Design review of a nanobody against the human SMC1B hinge domain

The target is the SMC hinge domain of human structural maintenance of chromosomes protein 1B.

Target sequence: SVFGRLFDLCHPIHKKYQLAVTKVFGRFITAIVVASEKVAKDCIRFLKEERAEPETFLALDYLDIKPINERLRELKGCKMVIDVIKTQFPQLKKVIQFVCGNGLVCETMEEARHIA

Starting nanobody, numbered sequentially and not by an antibody scheme: QVQLVESGGGVVQPGRSLRLSCAASGFVSVISSMGWYRQAPGKQRELVARIYIAPGPTNYADSVKGRFTISRDNSKNTMYLQMNSLKPEDTAVYYCAATINVFRGRPKTHWGQGTQVTVSS

All structures here are computed models, and the binding outcomes drawn from them are predictions, not measurements.

The first variant, P57G in the binder's CDR2, is predicted to be an affinity-neutral change. The proline only grazes target Q88, and the glycine has no lasting partner. Elsewhere, binder P55 reaches target F89 and binder R104 gains a salt bridge to target E53, while binder S32 leaves target V2. The proline ring seems to contribute little, and the starting design remains the current lead.

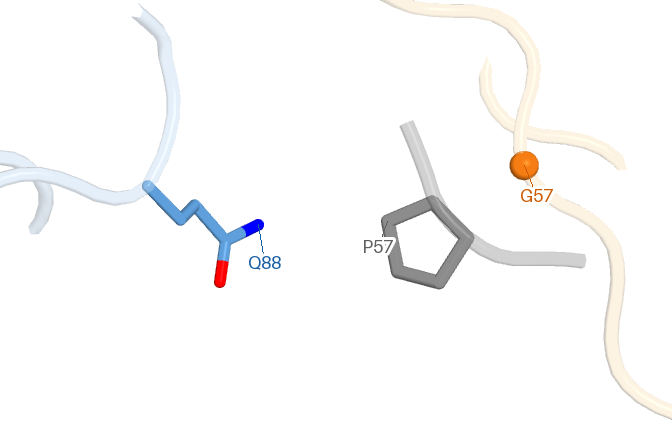
P57G beside target Q88, with the old side chain in gray, the new in orange and target residues in blue. In every panel, a dashed line is a polar contact in that particular model; a bond that most other predictions lack is treated as absent in the text.

With F27N in CDR1, the predicted affinity of the binder for the target falls. The phenylalanine lies against R45, F46 and E49 on a target helix, whereas the asparagine variant cannot be placed reliably on the target. A small polar amide is probably a poor substitute for a ring that covers both an aromatic neighbor and the carbon stems of charged side chains. F27 stays.

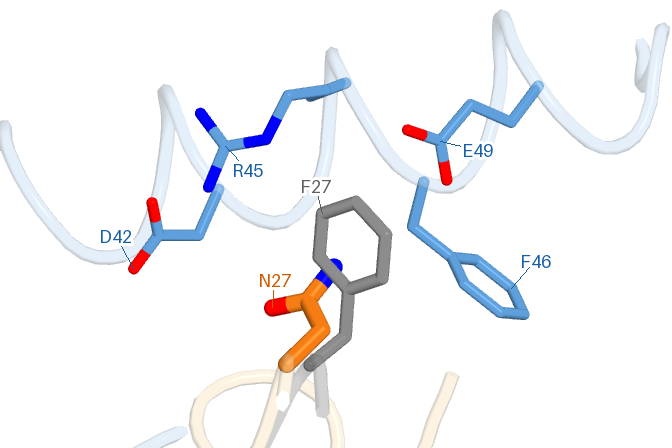
F27N with target D42, R45, F46 and E49.

The short version for P57S+F103L: binding is expected to be worse. In CDR3, F103 nestles among target F46, L47, E50 and A52 and makes a backbone hydrogen bond to target R5. Leucine keeps only F46 and E50, and binder F27 and V30 also lose their hold on target F46. Binder S57 makes no persistent contact. Since glycine is tolerated at 57, the missing ring at 103 is the likelier cause, though the pair does not isolate it. Neither replacement is kept.

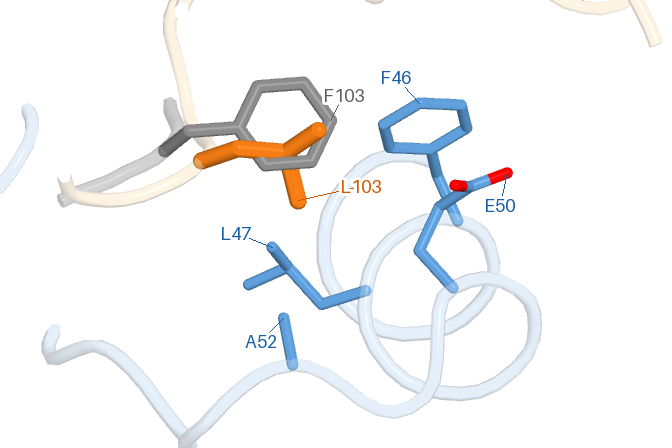
F103L with target F46, L47, E50 and A52.

R104H, in CDR3, renders the binder neither more nor less potent at binding in the model. Arginine rests along target E53 and E55, forms a salt bridge with E55 and hydrogen bonds to the backbone of target P54. Histidine instead hydrogen bonds to E55 through both backbone and side chain. Polar bonding to this acidic loop can apparently stand in for the salt bridge. The current lead retains R104.

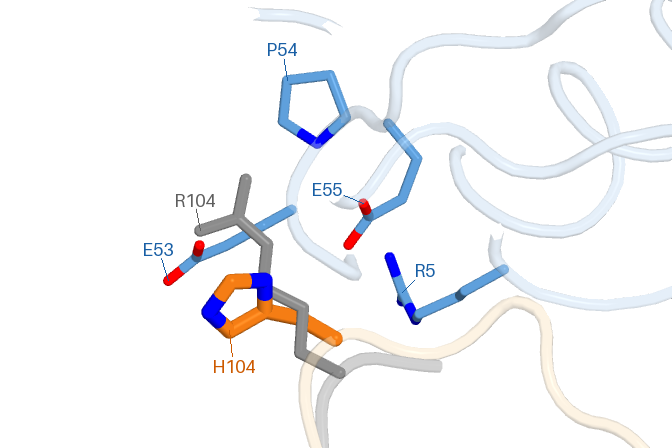
R104H with target R5, E53, P54 and E55.

For F27Y, predicted binding persists unchanged relative to the current lead. Tyrosine keeps the ring against target F46 and E49 and adds a hydrogen bond to E49, but gives up target R45. A few new contacts elsewhere, including binder N101 with target G4, bring no net benefit. Taken with the asparagine result, this suggests that the aromatic ring is what matters at 27. The replacement is not adopted.

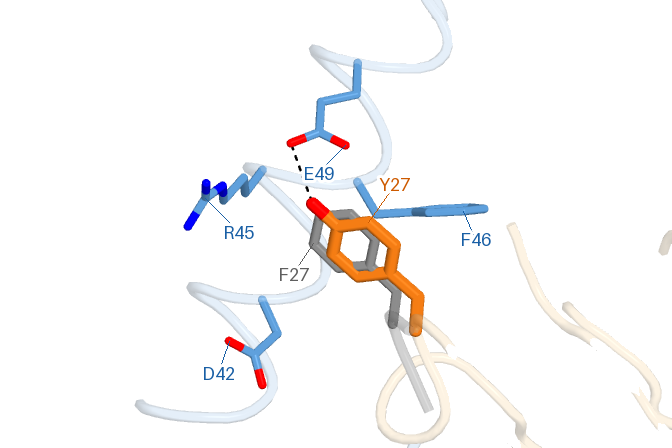
F27Y with target D42, R45, F46 and E49.

The computed effect of V102I on binding, judged against the current lead, is an improvement. This CDR3 valine sits in a hydrophobic patch formed by target V2, I32, F46 and L47. Isoleucine holds on to V2, I32 and L47 and exchanges F46 for target C43. Its extra carbon plausibly fills the patch more completely while preserving the branched, nonpolar shape. V102I becomes the current lead.

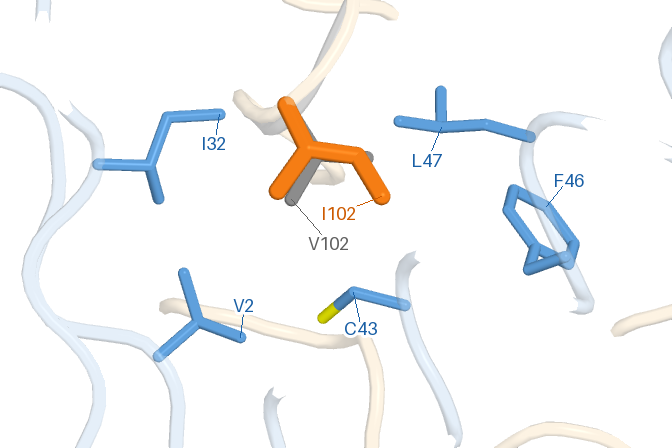
V102I with target V2, I32, C43, F46 and L47.

In the modeled complex, I102F+R104S is a strongly affinity-reducing change. Phenylalanine retains the isoleucine's partners and adds target F46, while the backbone hydrogen bond to target R5 shifts from binder 103 to 102. Serine at 104 loses the salt bridges that arginine makes with target E53 and E55 in the current lead, along with the bond to target P54. The ring may displace CDR3, the serine may be too short for the acidic loop, or both. The pair is discarded.

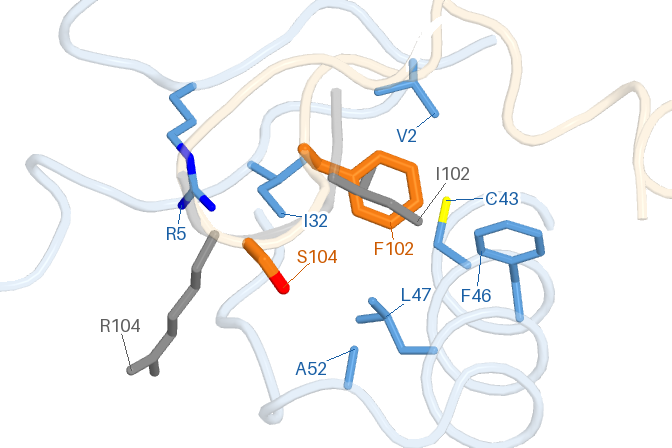
I102F+R104S with target V2, R5, I32, C43, F46, L47 and A52.

With S32W+P55V, the binder's predicted affinity rises. In CDR1, position 32 trades serine's contact with target V2 for a hydrogen bond from tryptophan to the backbone of target F3. In CDR2, position 55 gives up a backbone hydrogen bond to target Q91, and the valine settles against target F3 and F89. Binder V30 also gains target D42, and binder A54 takes over target S1 from binder I53. Covering aromatic rings with a nonpolar side chain is reasonable chemistry, but the gain cannot be assigned to either replacement alone. Both join V102I in the current lead.

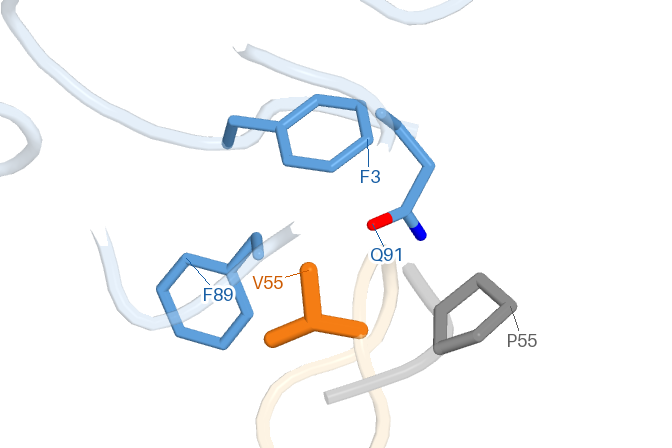
P55V with target F3, F89 and Q91.

In short, I102Y+F103N is expected to bind far worse. In the current lead, I102 and F103 together cover the hydrophobic surface around target I32, C43, F46 and L47. The variant yields no trustworthy bound arrangement, so its contacts are unknown. Both replacements bring polar groups to a largely nonpolar site, which is a plausible cause, and neither is carried forward.

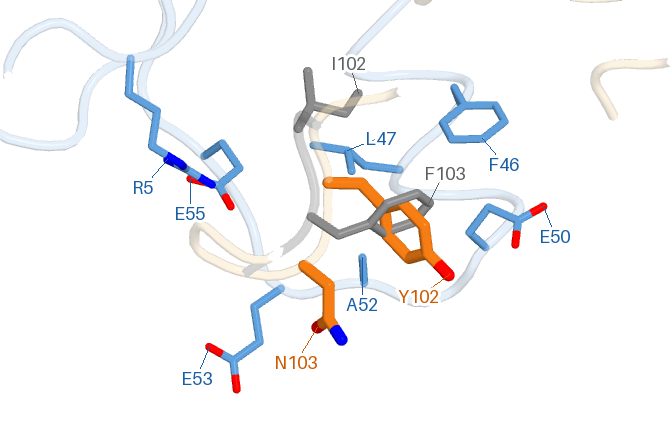
I102Y+F103N with target R5, F46, L47, E50, A52, E53 and E55.

I102Y alone renders the binder far less potent in predicted binding. Even with F103 intact, the isoleucine's fit against target V2, I32, C43 and L47 gives way to a complex too uncertain to interpret. Tyrosine is therefore enough to cause a large loss, perhaps because its ring is bulky and its hydroxyl is costly to bury. The separate effect of F103N remains unknown, and I102 stays.

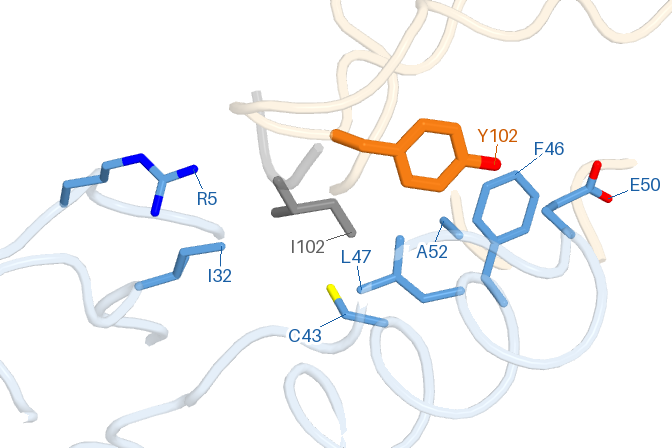
I102Y with target R5, I32, C43, F46, L47, E50 and A52.

For V30L+I102V, modeled binding deteriorates sharply relative to the current lead. Binder V30, in CDR1, sits against target D42, C43 and F46, sharing C43 with binder I102. No dependable placement emerges for the variant. Valine at 102 undoes an earlier gain but gives a defined complex in the starting design, so the longer leucine may be adding trouble by crowding the helix. The current lead is unchanged.

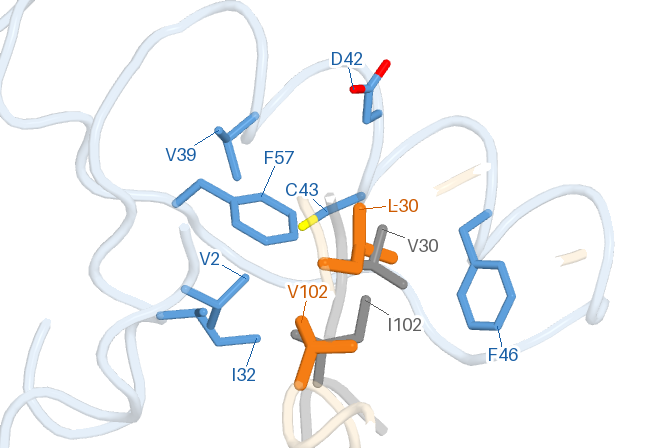
V30L+I102V with target V2, I32, V39, D42, C43, F46 and F57.

The predicted effect of I53V on binding is neutral. Either side chain at this CDR2 position merely brushes target S1, so removing a carbon probably costs little. Binder Q1 gains a hydrogen bond to target E49 and binder F27 reaches target D42, while the bonds from binder W32 and R104 to the target backbone disappear. The current lead keeps I53.

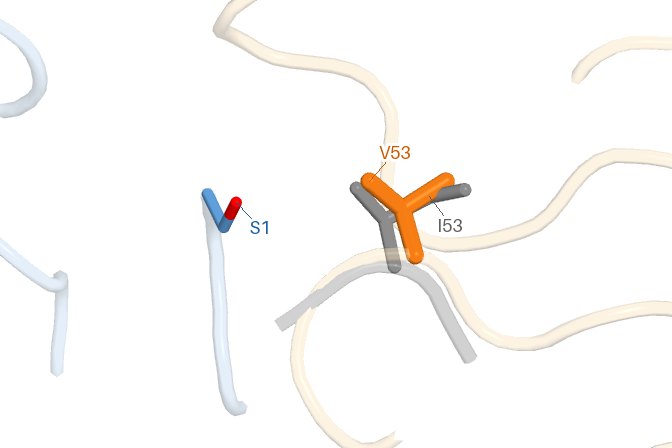
I53V with target S1.

The W32S+I102V variant is computed to be a strongly affinity-reducing change. Serine returns to target V2, and the tryptophan's hydrogen bond to target F3 is gone. Valine still reaches all the isoleucine's partners, plus target F46, so its contacts do not explain the drop. Elsewhere, binder F27, V30 and A54 lose target R45, D42 and S1, respectively, although CDR2 picks up other contacts. Only P55V separates this variant from the start, and it evidently cannot sustain the gains by itself. Neither reversion is kept.

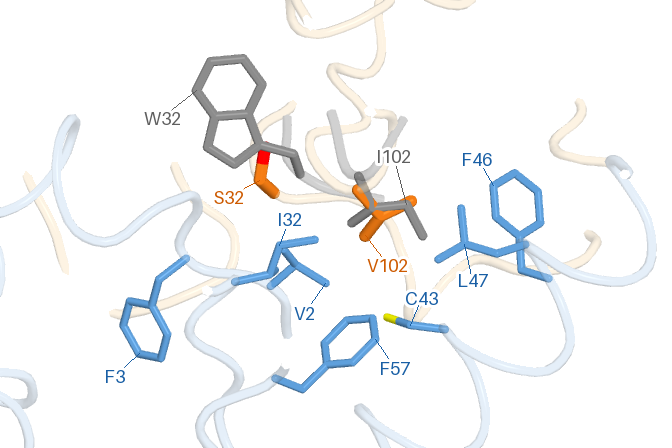
W32S+I102V with target V2, F3, I32, C43, F46, L47 and F57.

With T109D in CDR3, predicted affinity rises slightly. Neither threonine nor aspartate is in sustained contact with the target, so the interface offers no direct explanation. An effect on loop shape or overall charge is possible but speculative. T109D is added to the current lead.

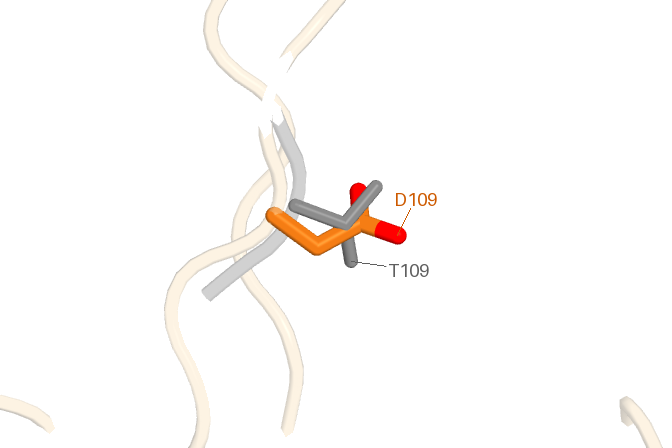
T109D, with no target residue near enough to be drawn.

The short version for V30W: much worse predicted binding. Valine fits against D42, C43 and F46 on the target helix, while the tryptophan variant finds no convincing position on the target. Together with the earlier variant containing V30L, this suggests a tight space that suits a small side chain and has no room for an indole. V30 stays.

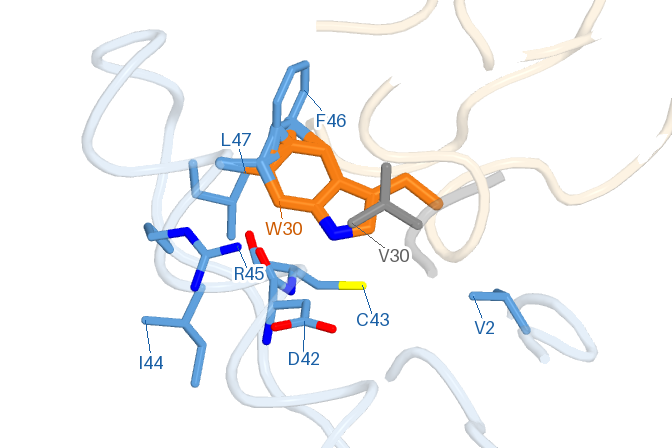
V30W with target V2 and the stretch from D42 to L47.

I102V by itself renders the binder less potent at binding, according to the prediction. Valine keeps target V2, I32 and L47 but swaps C43 for F46, and binder V30 slips away from target D42. This mirrors the earlier gain from V102I and supports the idea that isoleucine fills the patch better, now with the later replacements present. The current lead retains I102.

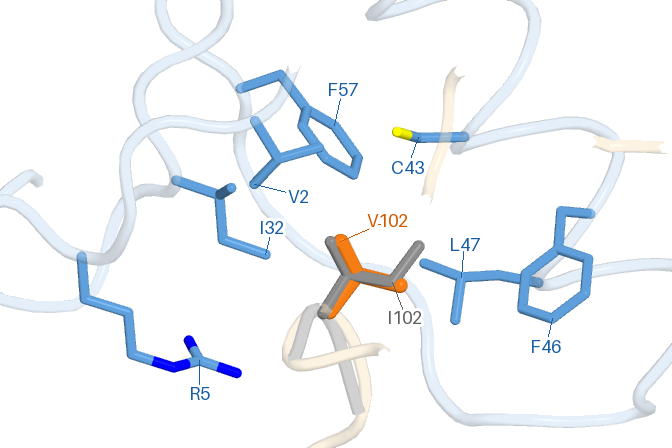
I102V with target V2, R5, I32, C43, F46, L47 and F57.

For A54W in CDR2, computed binding deteriorates greatly against the current lead. Alanine lies against target S1 and F3. Tryptophan contacts target F3 and F89 and hydrogen bonds to the backbone of target V2, but its binder neighbor V55 loses both aromatic partners, and binder V30 loses target D42. The large ring seems to make its own contacts by displacing better ones. A54 is retained.

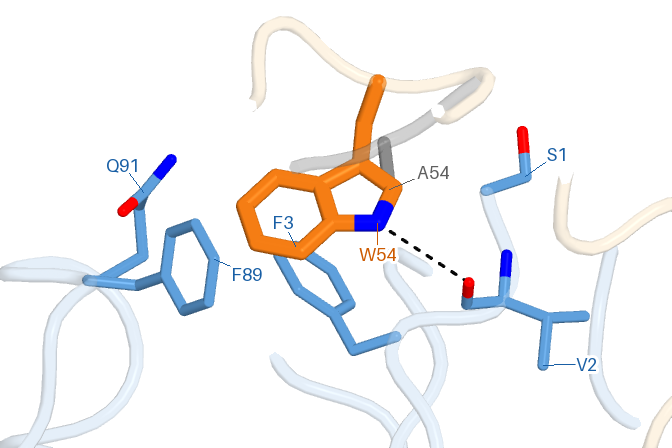
A54W with target S1, V2, F3, F89 and Q91.

The effect of F103I, judged against the current lead, is a reduction in predicted binding. Isoleucine keeps target F46, E50 and A52 but loses target L47 and the backbone hydrogen bond to target R5. Binder R104 also shifts away from target E53 and P54, gaining a hydrogen bond to target T30 but approaching the like charge of R5. Leucine at 103 also loses L47 and R5, so the phenyl ring probably seats this part of CDR3 in a way that branched side chains do not. F103 stays.

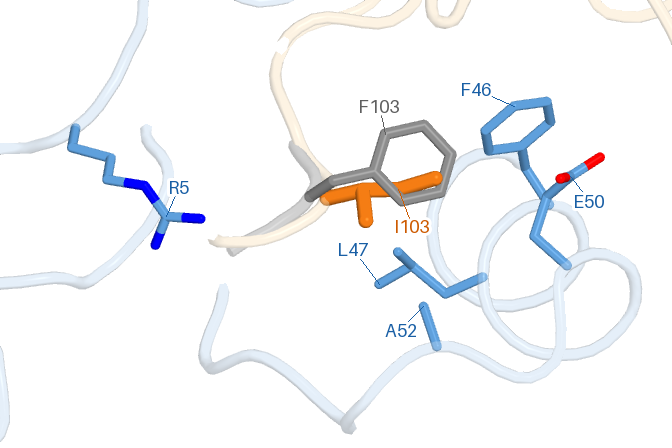
F103I with target R5, F46, L47, E50 and A52.

For the modeled complex, W32I is an affinity-reducing change. In the current lead, the tryptophan only skims target V2 and F3, and its earlier hydrogen bond is no longer evident. Isoleucine is similarly loose against target V2, F3 and G4, so the direct contacts explain little. Binder V30 loses target D42, as it does in the variant that restores serine at 32, hinting that tryptophan helps position CDR1. W32 is kept.

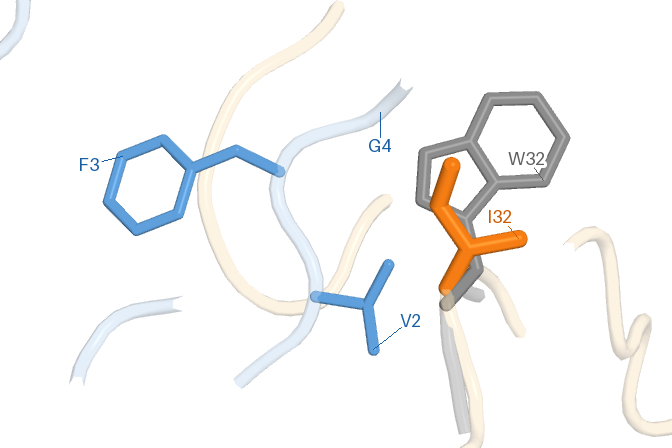
W32I with target V2, F3 and G4.

The best design overall is S32W+P55V+V102I+T109D. It is predicted to bind far better than the starting nanobody, and its interface is modeled with confidence.

Final sequence: QVQLVESGGGVVQPGRSLRLSCAASGFVSVIWSMGWYRQAPGKQRELVARIYIAVGPTNYADSVKGRFTISRDNSKNTMYLQMNSLKPEDTAVYYCAATINIFRGRPKDHWGQGTQVTVSS

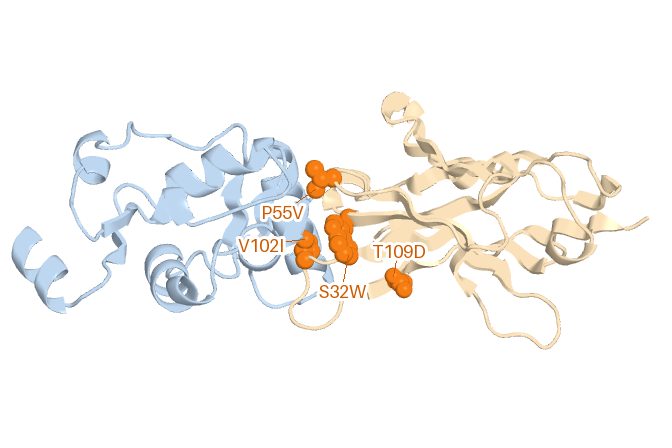
The whole final complex, with the target in pale blue, the binder in pale orange and the side chains that differ from the start as orange spheres.

The predictions favor a binder that covers the hydrophobic surface around target C43, F46 and L47 with closely sized side chains. In CDR3, that means isoleucine at 102 and phenylalanine at 103, followed by arginine or histidine at 104 to bond with target E55. In CDR1, it means phenylalanine or tyrosine at 27 and a compact valine at 30 against the target helix. Binder S29 and I100 also engage that helix, at D42 and F46, but no replacements test them.

Beside the helix, the models favor a small alanine at binder 54, leaving binder V55 room against target F3 and F89, although the valine's benefit is never separated from that of S32W. Tryptophan at binder 32 is preferred despite its light contact, and aspartate at 109 adds a small, unexplained gain. Binder positions 53 and 57 tolerate the single replacements tried.

The predictions argue against extra bulk at binder 30 or 54, tyrosine or the shorter valine at 102, and loss of the ring at 27, 32 or 103. Phenylalanine at 102 and serine at 104 are suspect, though tested only together. Added contacts alone are a poor guide on this target, where the favored side chains appear to be those that fit without dislodging their neighbors.